Substitutions in a minibinder against a Glycomyces single-strand DNA-binding protein

The starting design was a 93-residue minibinder that set two strands, several loops and one side of a helix against a largely β-stranded surface of the single-strand DNA-binding protein from Glycomyces. All structures and binding effects described here were computed, not measured.

Target sequence: MEFHFAVEGQIVRRSPEVFATPNGNQGVRFELAHKPTYRDAAGKWVEGKTQFFDITCWGALADNVLASFERYDTVTVTARNLYAQESGGFAHLKVTAENVAASLRFNTVTPARKERVANAEVRSADGENLPVTVEDPWAGTNAQPAPQPAAA

Starting design: GSYDFEDGDVFLVKGGNGPFYDPNSPYIEVSVIRFDKEEGPYESPAYKVRKEDFEEVDREVEELIRENPDLSGRELAKKVKKILKKYEKRAKQ

This is the structural model for those sequences.
């Protein structure tokens, strides 16, 4: 049975940070605050109570989230899972992210495109450094190199 | 380590969501969250501060929390609201 949703919210309390599982797997976590809007009985737009989601990211997504976002940034999270985990009488909403995207409704962004690796070195069997070029699959469609990545 | 909200956690949330958001406003709304392990989050009324002041607000709040590790969440939230009221008054000048 398919379950898929998106939630827009603000990264709160702390910036995204690295964590490790007991098995030694490494991911990135952050907390997301979402304030819903809806029409009341009179048809007026009002804001509801803020909802909180504990977001976990894995793999390359986790690396990019860690490098891209800070506390107070607004993002949209897509996910295929949601479960409640009770702690101290409160149910924490746990989500593993499929994607995390910057919300351009609230801020501008400067994308950091993967650059061609022109100065990468590959060691030969005898230990000698060899230059290598790695093609960016989008090379030729973008006019400019990506800017320097954001600080962690 | 535990990443969940803990009892007495206090932090800021920036508001101005949904159809009422004005990207051209020089102001933002800021609320204080206090987490209670039994009842979950309590959210303050919003305080309107200048966008340009938010980094200073955030820094003052972080310093307050860091300097007062023994205060309860209720006491911390009260002091954070005083900081927000100060900047809200400044924004009206």
């Amino acid at each position: 049975m398919e379950f898929h949703f998106a939630v827009e919210g603000q990264i709160v309390r702390r910036s995204p940070e690295v964590f490790a599982t007991p098995n030694g797997n490494q991911g990135v976590r952050f907390e997301l605050a979402h304030k819903p809007t809806y029409r009341d009985a009179a048809g007026k737009w009002v804001e509801g109570k803020t909802q909180f989601f504990d977001i976990t990211c894995w793999g390359a997504l986790a690396d990019n989230v860690l490098a891209s976002f800070e506390r107070y940034d607004t993002v949209t999270v897509t996910a295929r899972n949601l479960y409640a985990q009770e702690s101290g009488g409160f149910a924490h909403l746990k989500v593993t992210a499929e994607n995390v995207a910057a919300s351009l409704r609230f801020n501008t962004v400067t994308p950091a495109r993967k650059e061609r690796v022109a100065n990468a070195e590959v060691r030969s069997a005898d230990g000698e450094n060899l230059p290598v070029t790695v093609e960016d699959p989008w090379a030729g469609t973008n006019a400019q190199p990506a800017p320097q990545p954001a600080a962690a | 380590g535990s990443y969940d909200f803990e009892d007495g956690d206090v932090f800021l949330v920036k508001g101005g969501n949904g159809p009422f958001y004005d990207p051209n406003s020089p102001y933002i709304e800021v609320s204080v969250i206090r987490f209670d392990k039994e009842e979950g989050p309590y959210e303050s009324p919003a305080y309107k501060v200048r966008k340009e002041d938010f980094e200073e607000v955030d820094r003052e709040v972080e310093e307050l929390i860091r300097e007062n590790p023994d205060l309860s969440g209720r006491e911390l939230a009260k002091k954070v609201k005083k900081i927000l009221k100060k900047y809200e008054k400044r924004a009206k000048q």

The binder's Phe5, Phe11 and Ile33 gathered around target Phe52, with Phe35 nearby on target Phe90 and His92. Its Leu12, Lys14, Phe54 and Asp58 surrounded target Tyr72, while Pro19 and Phe20 met target Trp45. Salt bridges joined binder Asp4, Asp9 and Glu43 to target Lys94, Arg13 and Lys35, respectively, and both Asp58 and Glu62 to target Arg71. Each candidate was made from the parent sequence, meaning the best design up to that point.

The first candidate was F5M+Y21F. Phe5 had touched target Arg13, Glu31 and Phe52, and Tyr21 had rested on target Phe106. Predicted affinity stood above that of the starting design, and this became the parent sequence. Met5 kept Arg13 and Phe52, and Phe21 kept Phe106. Flexible methionine may have fitted better, or the loop may have done better without the hydroxyl, but neither substitution was tested alone.

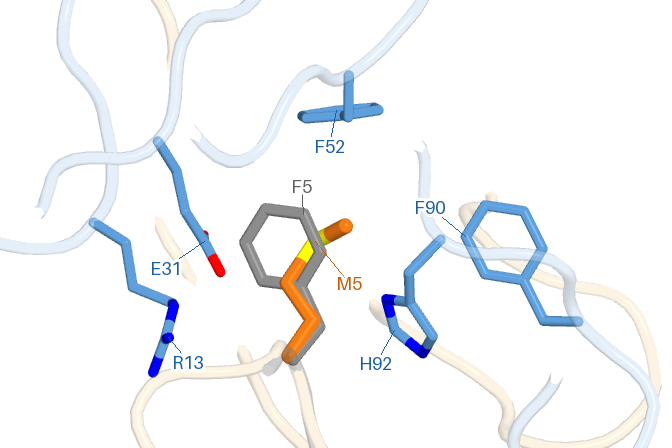
F5M near target Arg13, Glu31 and Phe52, with the old side chain gray, the new one orange and target residues blue. In every panel, a dashed line is a polar contact in that particular model; some don't hold up in repeat predictions, and the text doesn't count them.

P19I+D58V replaced the proline on target Trp45 and the aspartate that bridged to target Arg71 and hydrogen-bonded to Tyr72. The models suggested that this variant may well bind less tightly than the parent sequence, and it was dropped. Ile19 still met Trp45, but Val58 kept only nonpolar contact with Tyr72. Losing both polar interactions was a plausible cost, as was losing proline's restraint on the loop.

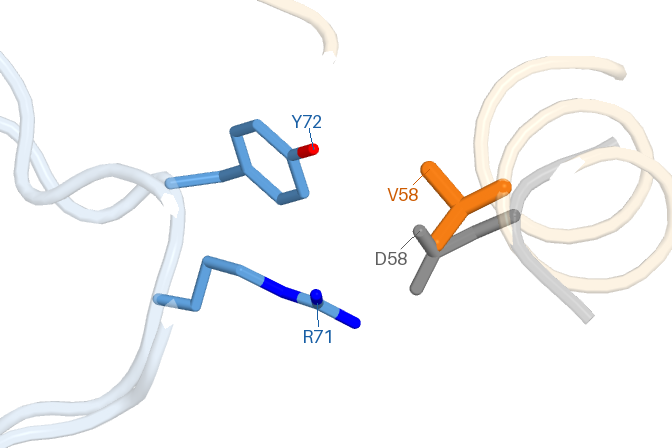
D58V beside target Arg71 and Tyr72.

In K37R+E43D, the backbone of Lys37 had hydrogen-bonded to target Gly89 and Phe90, while Glu43 had paired with target Lys35 and Thr50. This variant was a weaker predicted binder than the parent sequence and was set aside. Arg37 lay against target Gly88 instead, and Asp43 retained both partners. Binder Phe35 lost target His92, so the neighboring loop may have shifted unfavorably, though the cause remained uncertain.

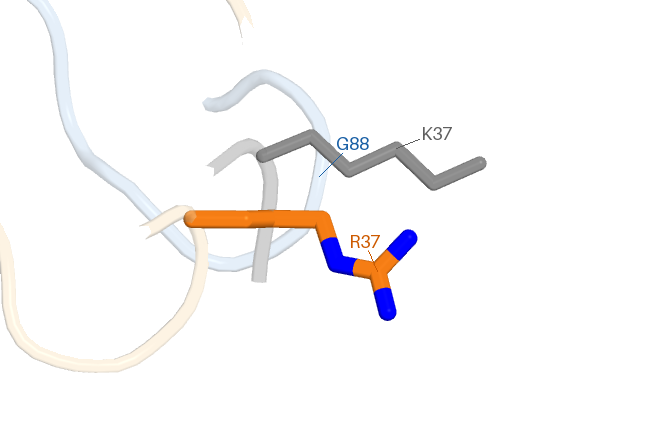
K37R beside target Gly88.

L12V+G16M changed a leucine on target Tyr72 and a glycine that only grazed target Phe106. Computed affinity stood about level with the parent sequence, which was retained. Val12 still reached Tyr72, and Met16 spread across target Gln10, Ala33, His34 and Lys35. The extra contact brought no evident benefit, perhaps because glycine's backbone freedom was given up.

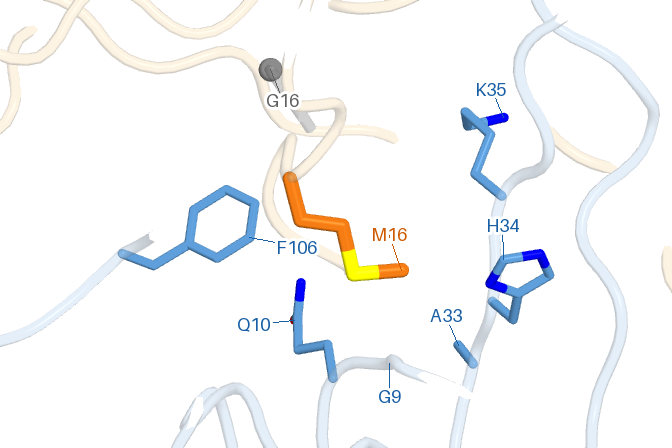
G16M near target Gln10, Ala33, His34, Lys35 and Phe106, with the old binder laid onto the new pose.

F11Y+D58E altered the ring against target Val12, Arg13 and Phe52 and the aspartate at target Arg71 and Tyr72. The variant was expected to bind far less tightly than the parent sequence and was discarded. Both new residues kept their predecessors' contacts, although binder Met5 lost target Phe52 and Lys37 lost its backbone bonds. The added hydroxyl may have disturbed the nonpolar cluster, but the longer acid could also have contributed.

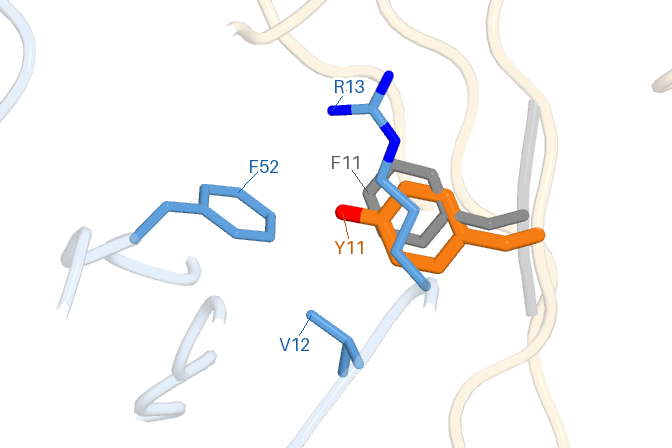
F11Y against target Val12, Arg13 and Phe52.

E38S+E62Q removed two acids: Glu38, which brushed target Gly89 and Phe90, and Glu62, which bridged to target Arg71. Modelled binding was essentially no different, so the parent sequence stayed. Ser38 remained peripheral, and Gln62 touched Arg71 without a salt bridge. That bridge and the Lys37 backbone bonds, also lost here, appeared dispensable.

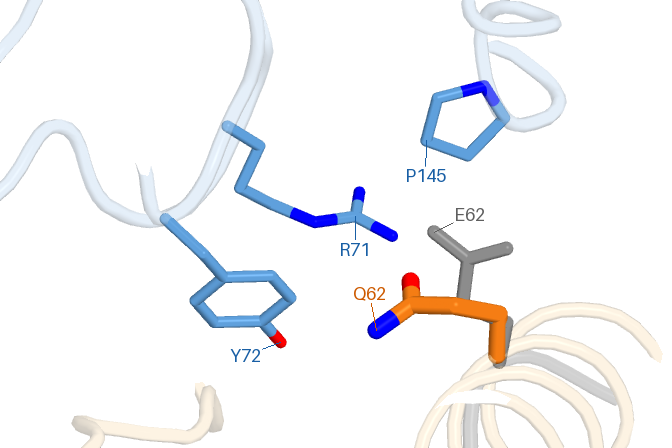
E62Q with target Arg71, Tyr72 and Pro145.

P19Q+D58E returned to the proline on target Trp45 and the aspartate at target Arg71 and Tyr72. Predicted affinity fell below that of the parent sequence, and neither substitution was kept. Gln19 and Glu58 preserved those contacts, so the interactions offered little explanation. Glutamate's extra length or a looser loop could have been responsible, since both Glu58 candidates and both replacements of Pro19 had fared worse.

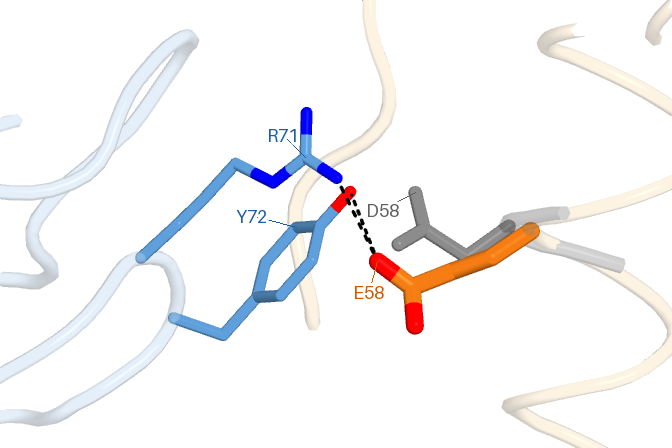
D58E beside target Arg71 and Tyr72.

F35W+E38H enlarged the ring on target Phe90 and His92 and replaced the glutamate at the fringe of target Gly89 and Phe90. The calculations suggested about equally tight binding, leaving the parent sequence in place. Trp35 additionally reached target Phe52, and His38 hydrogen-bonded to the backbone of target Gly88. The site apparently had room for more bulk without rewarding it.

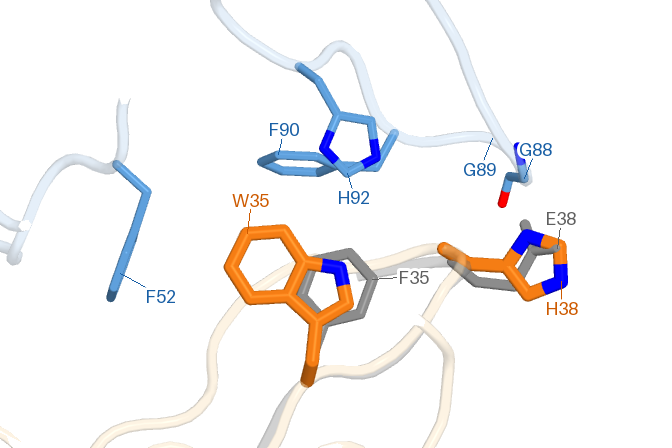
F35W+E38H among target Phe52, Gly88, Gly89, Phe90 and His92.

P41A shortened a loop residue that lay on target Phe52 and Phe90. The variant was predicted to bind much like the parent sequence and was not adopted. Ala41 kept only Phe52, while binder Phe35 traded target His92 for Phe52. Neighbors may have compensated, and the proline ring seemed unnecessary.

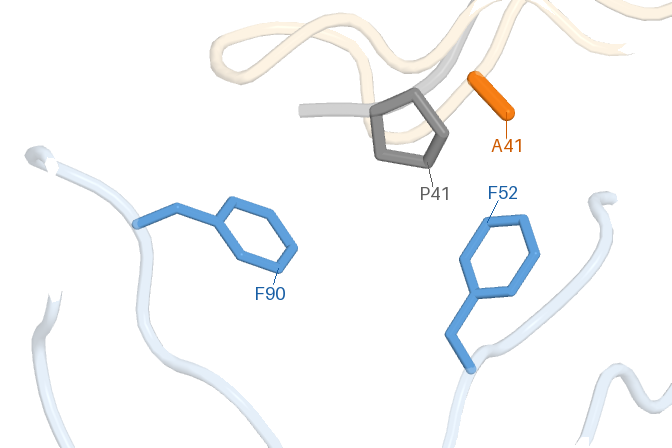
P41A near target Phe52 and Phe90.

F20Y+E62L changed the phenylalanine on target Trp45 and the glutamate paired with target Arg71. Computed affinity stood below that of the parent sequence, which was kept. Tyr20 and Leu62 touched the same partners, but the salt bridge disappeared, binder Pro19 left Trp45, and binder Tyr3 and Met5 lost their interactions with target Arg13. Because Gln62 had been tolerated, the hydroxyl or a hydrophobic group beside arginine seemed a likelier cause than the missing charge.

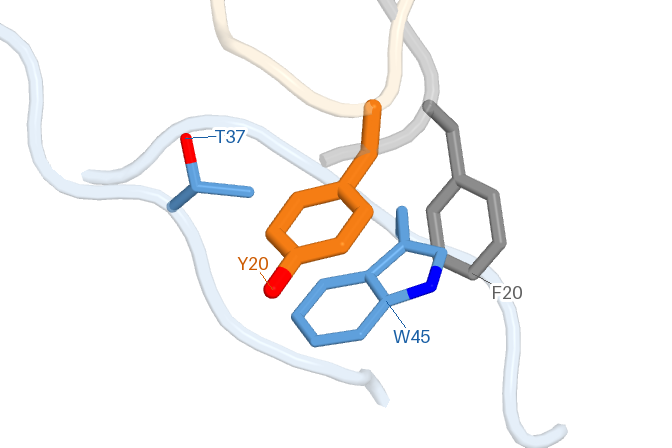
F20Y near target Thr37 and Trp45, with the old binder laid onto the new pose.

In M5Y+K14P, Met5 had contacted target Arg13 and Phe52, while Lys14 had touched target Tyr72 and made a backbone hydrogen bond to target Gln10. The models pointed to looser binding than the parent sequence, and the pair was dropped. Tyr5 added target His92 and a hydrogen bond to Glu31. Pro14 touched Gln10 and Tyr72 but lost the backbone bond, and binder Leu12 left Tyr72. Proline lacks an amide hydrogen and suits strands poorly, which may have outweighed the new contacts.

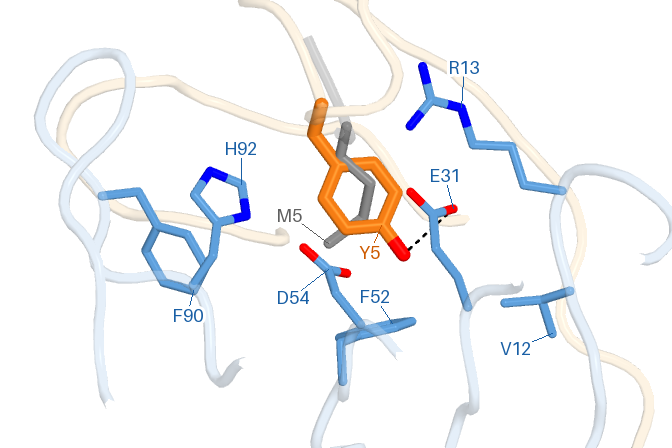
M5Y among target Arg13, Glu31, Phe52 and His92.

E62Q was then tested alone, neutralizing the glutamate that bridged to target Arg71. Predicted binding was about the same, and the parent sequence stood. Gln62 still lay against the arginine, which kept its salt bridge with binder Asp58. A second acid evidently added little there.

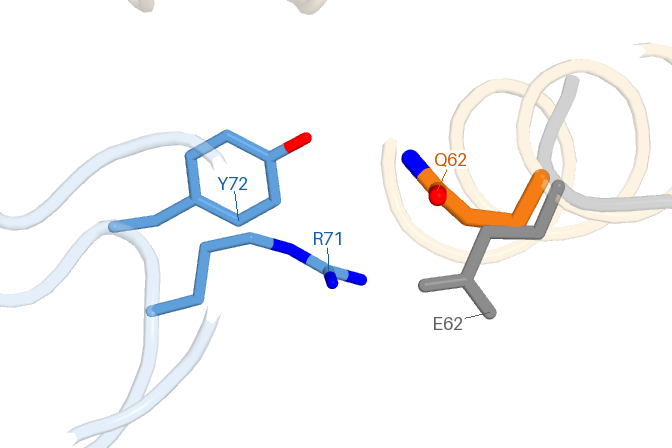
E62Q beside target Arg71 and Tyr72.

M5E+K14W replaced the methionine on target Arg13 and Phe52 and the lysine at target Gln10 and Tyr72. Modelled affinity stood far below that of the parent sequence, and the candidate was discarded. Trp14 kept the backbone bond and touched both partners, whereas Glu5 made no lasting contact with the target. A carboxylate probably suited the patch beside target Phe52 and Glu31 badly, although tryptophan's bulk could not be excluded as a cause.

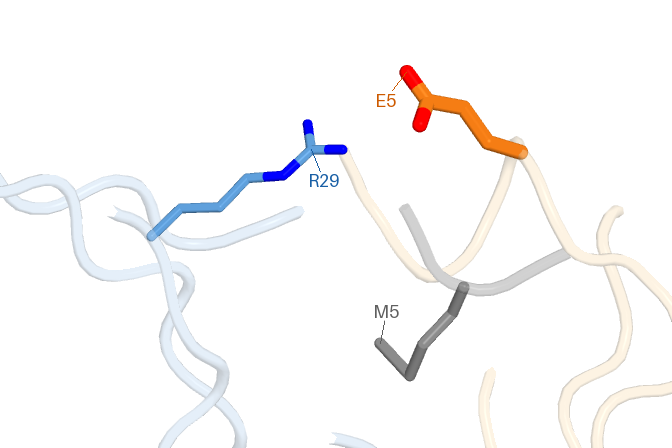
M5E with target Arg29, the old binder laid onto the new pose.

L12V by itself trimmed the leucine on target Tyr72. The variant was expected to bind about as tightly as the parent sequence and was not carried forward. Val12 held the contact, and binder Val13 newly met target Val12. Either aliphatic side chain seemed sufficient.

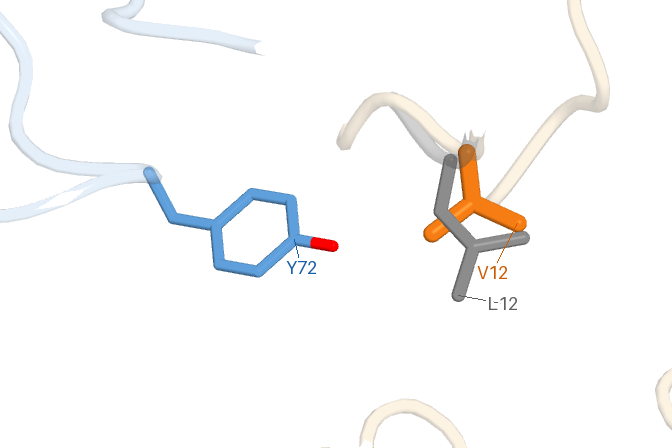
L12V against target Tyr72.

F35M replaced the ring lying on target Phe90 and His92. This variant was a stronger predicted binder and became the parent sequence. Met35 gave up His92 and touched target Phe52 and Phe90, while binder Lys37 rested on target Gly89 and Phe90 without its backbone bonds. Trp35 had also reached Phe52 with no gain, so the advantage probably came from a slimmer, flexible chain fitting between the rings.

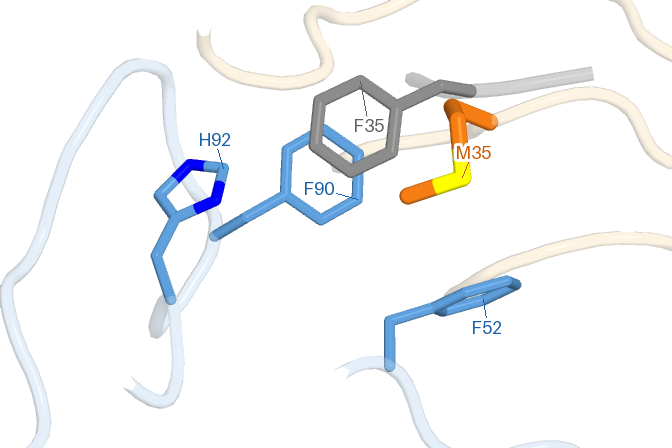
F35M among target Phe52, Phe90 and His92.

F11L+K14L changed the phenylalanine on target Val12, Arg13 and Phe52 and the lysine at target Gln10 and Tyr72. Computed affinity stood roughly level with the new parent sequence, which was retained. Both leucines preserved those contacts, including the backbone bond to Gln10. This suggested that position 11 did not need an aromatic ring, nor position 14 a charge.

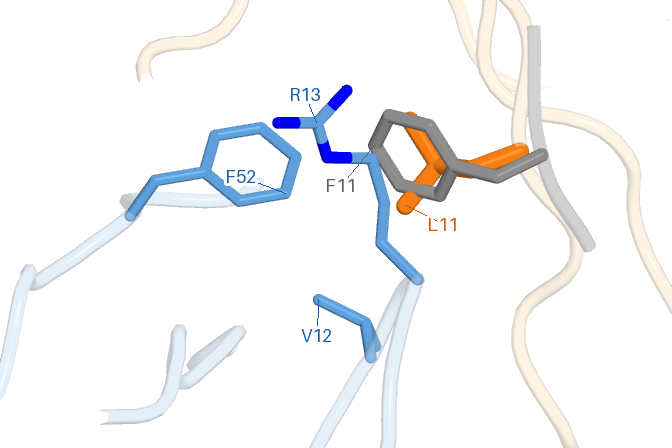
F11L against target Val12, Arg13 and Phe52.

I33F+E43Q altered the isoleucine on target Phe52 and the glutamate bonded to target Lys35 and Thr50. The variant was predicted to bind far less tightly than the parent sequence and was rejected. Phe33 touched Thr50 and Phe52, but binder Met35 lost Phe52, and Gln43 only skimmed its former partners. Crowding by the ring, loss of the polar anchor, or both could have explained the drop.

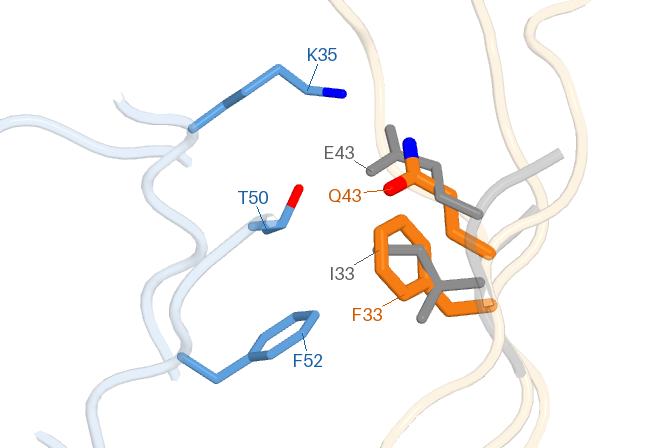
I33F+E43Q near target Lys35, Thr50 and Phe52.

The best design overall was F5M+Y21F+F35M, with a confidently modelled interface and better predicted binding than the start.

Final design: GSYDMEDGDVFLVKGGNGPFFDPNSPYIEVSVIRMDKEEGPYESPAYKVRKEDFEEVDREVEELIRENPDLSGRELAKKVKKILKKYEKRAKQ

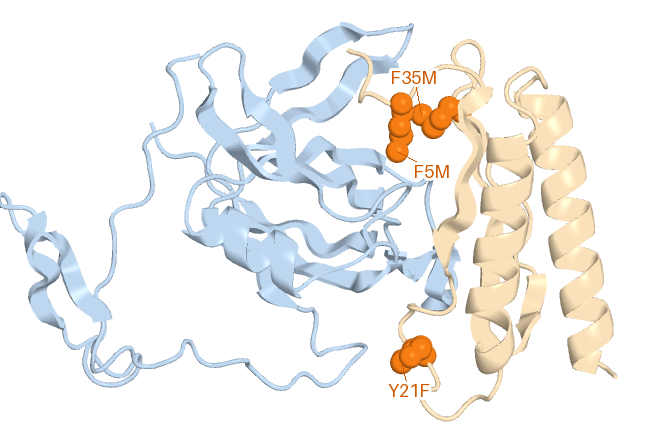
The final complex, with the target pale blue, the binder pale orange and side chains that differ from the start as orange spheres.

The predictions favored nonpolar side chains of moderate size around target Phe52 and Phe90: methionine at binder positions 5 and 35, phenylalanine or leucine at 11, and isoleucine at 33. Only Met35 showed a benefit in isolation. Near target Tyr72 and Gln10, they accepted leucine or valine at binder position 12 and favored a residue at 14 able to keep the backbone hydrogen bond. The best design also kept Pro19 and Phe20 on target Trp45, Phe21 on target Phe106, Asp58 at target Arg71 and Tyr72, and Glu43 at target Lys35 and Thr50. Its Tyr3, Asp4, Asp9 and Phe54 made contacts but were never varied, while positions 38 and 41 tolerated change and 62 accepted glutamine.

On the evidence of paired substitutions, the predictions argued against charge at binder position 5, a hydroxyl at 11 or 20, proline at 14, extra bulk at 33, leucine at 62, and replacement of Pro19, Glu43 or Asp58. Added contacts often brought no predicted gain, and the fit around target Phe52 appeared to matter more.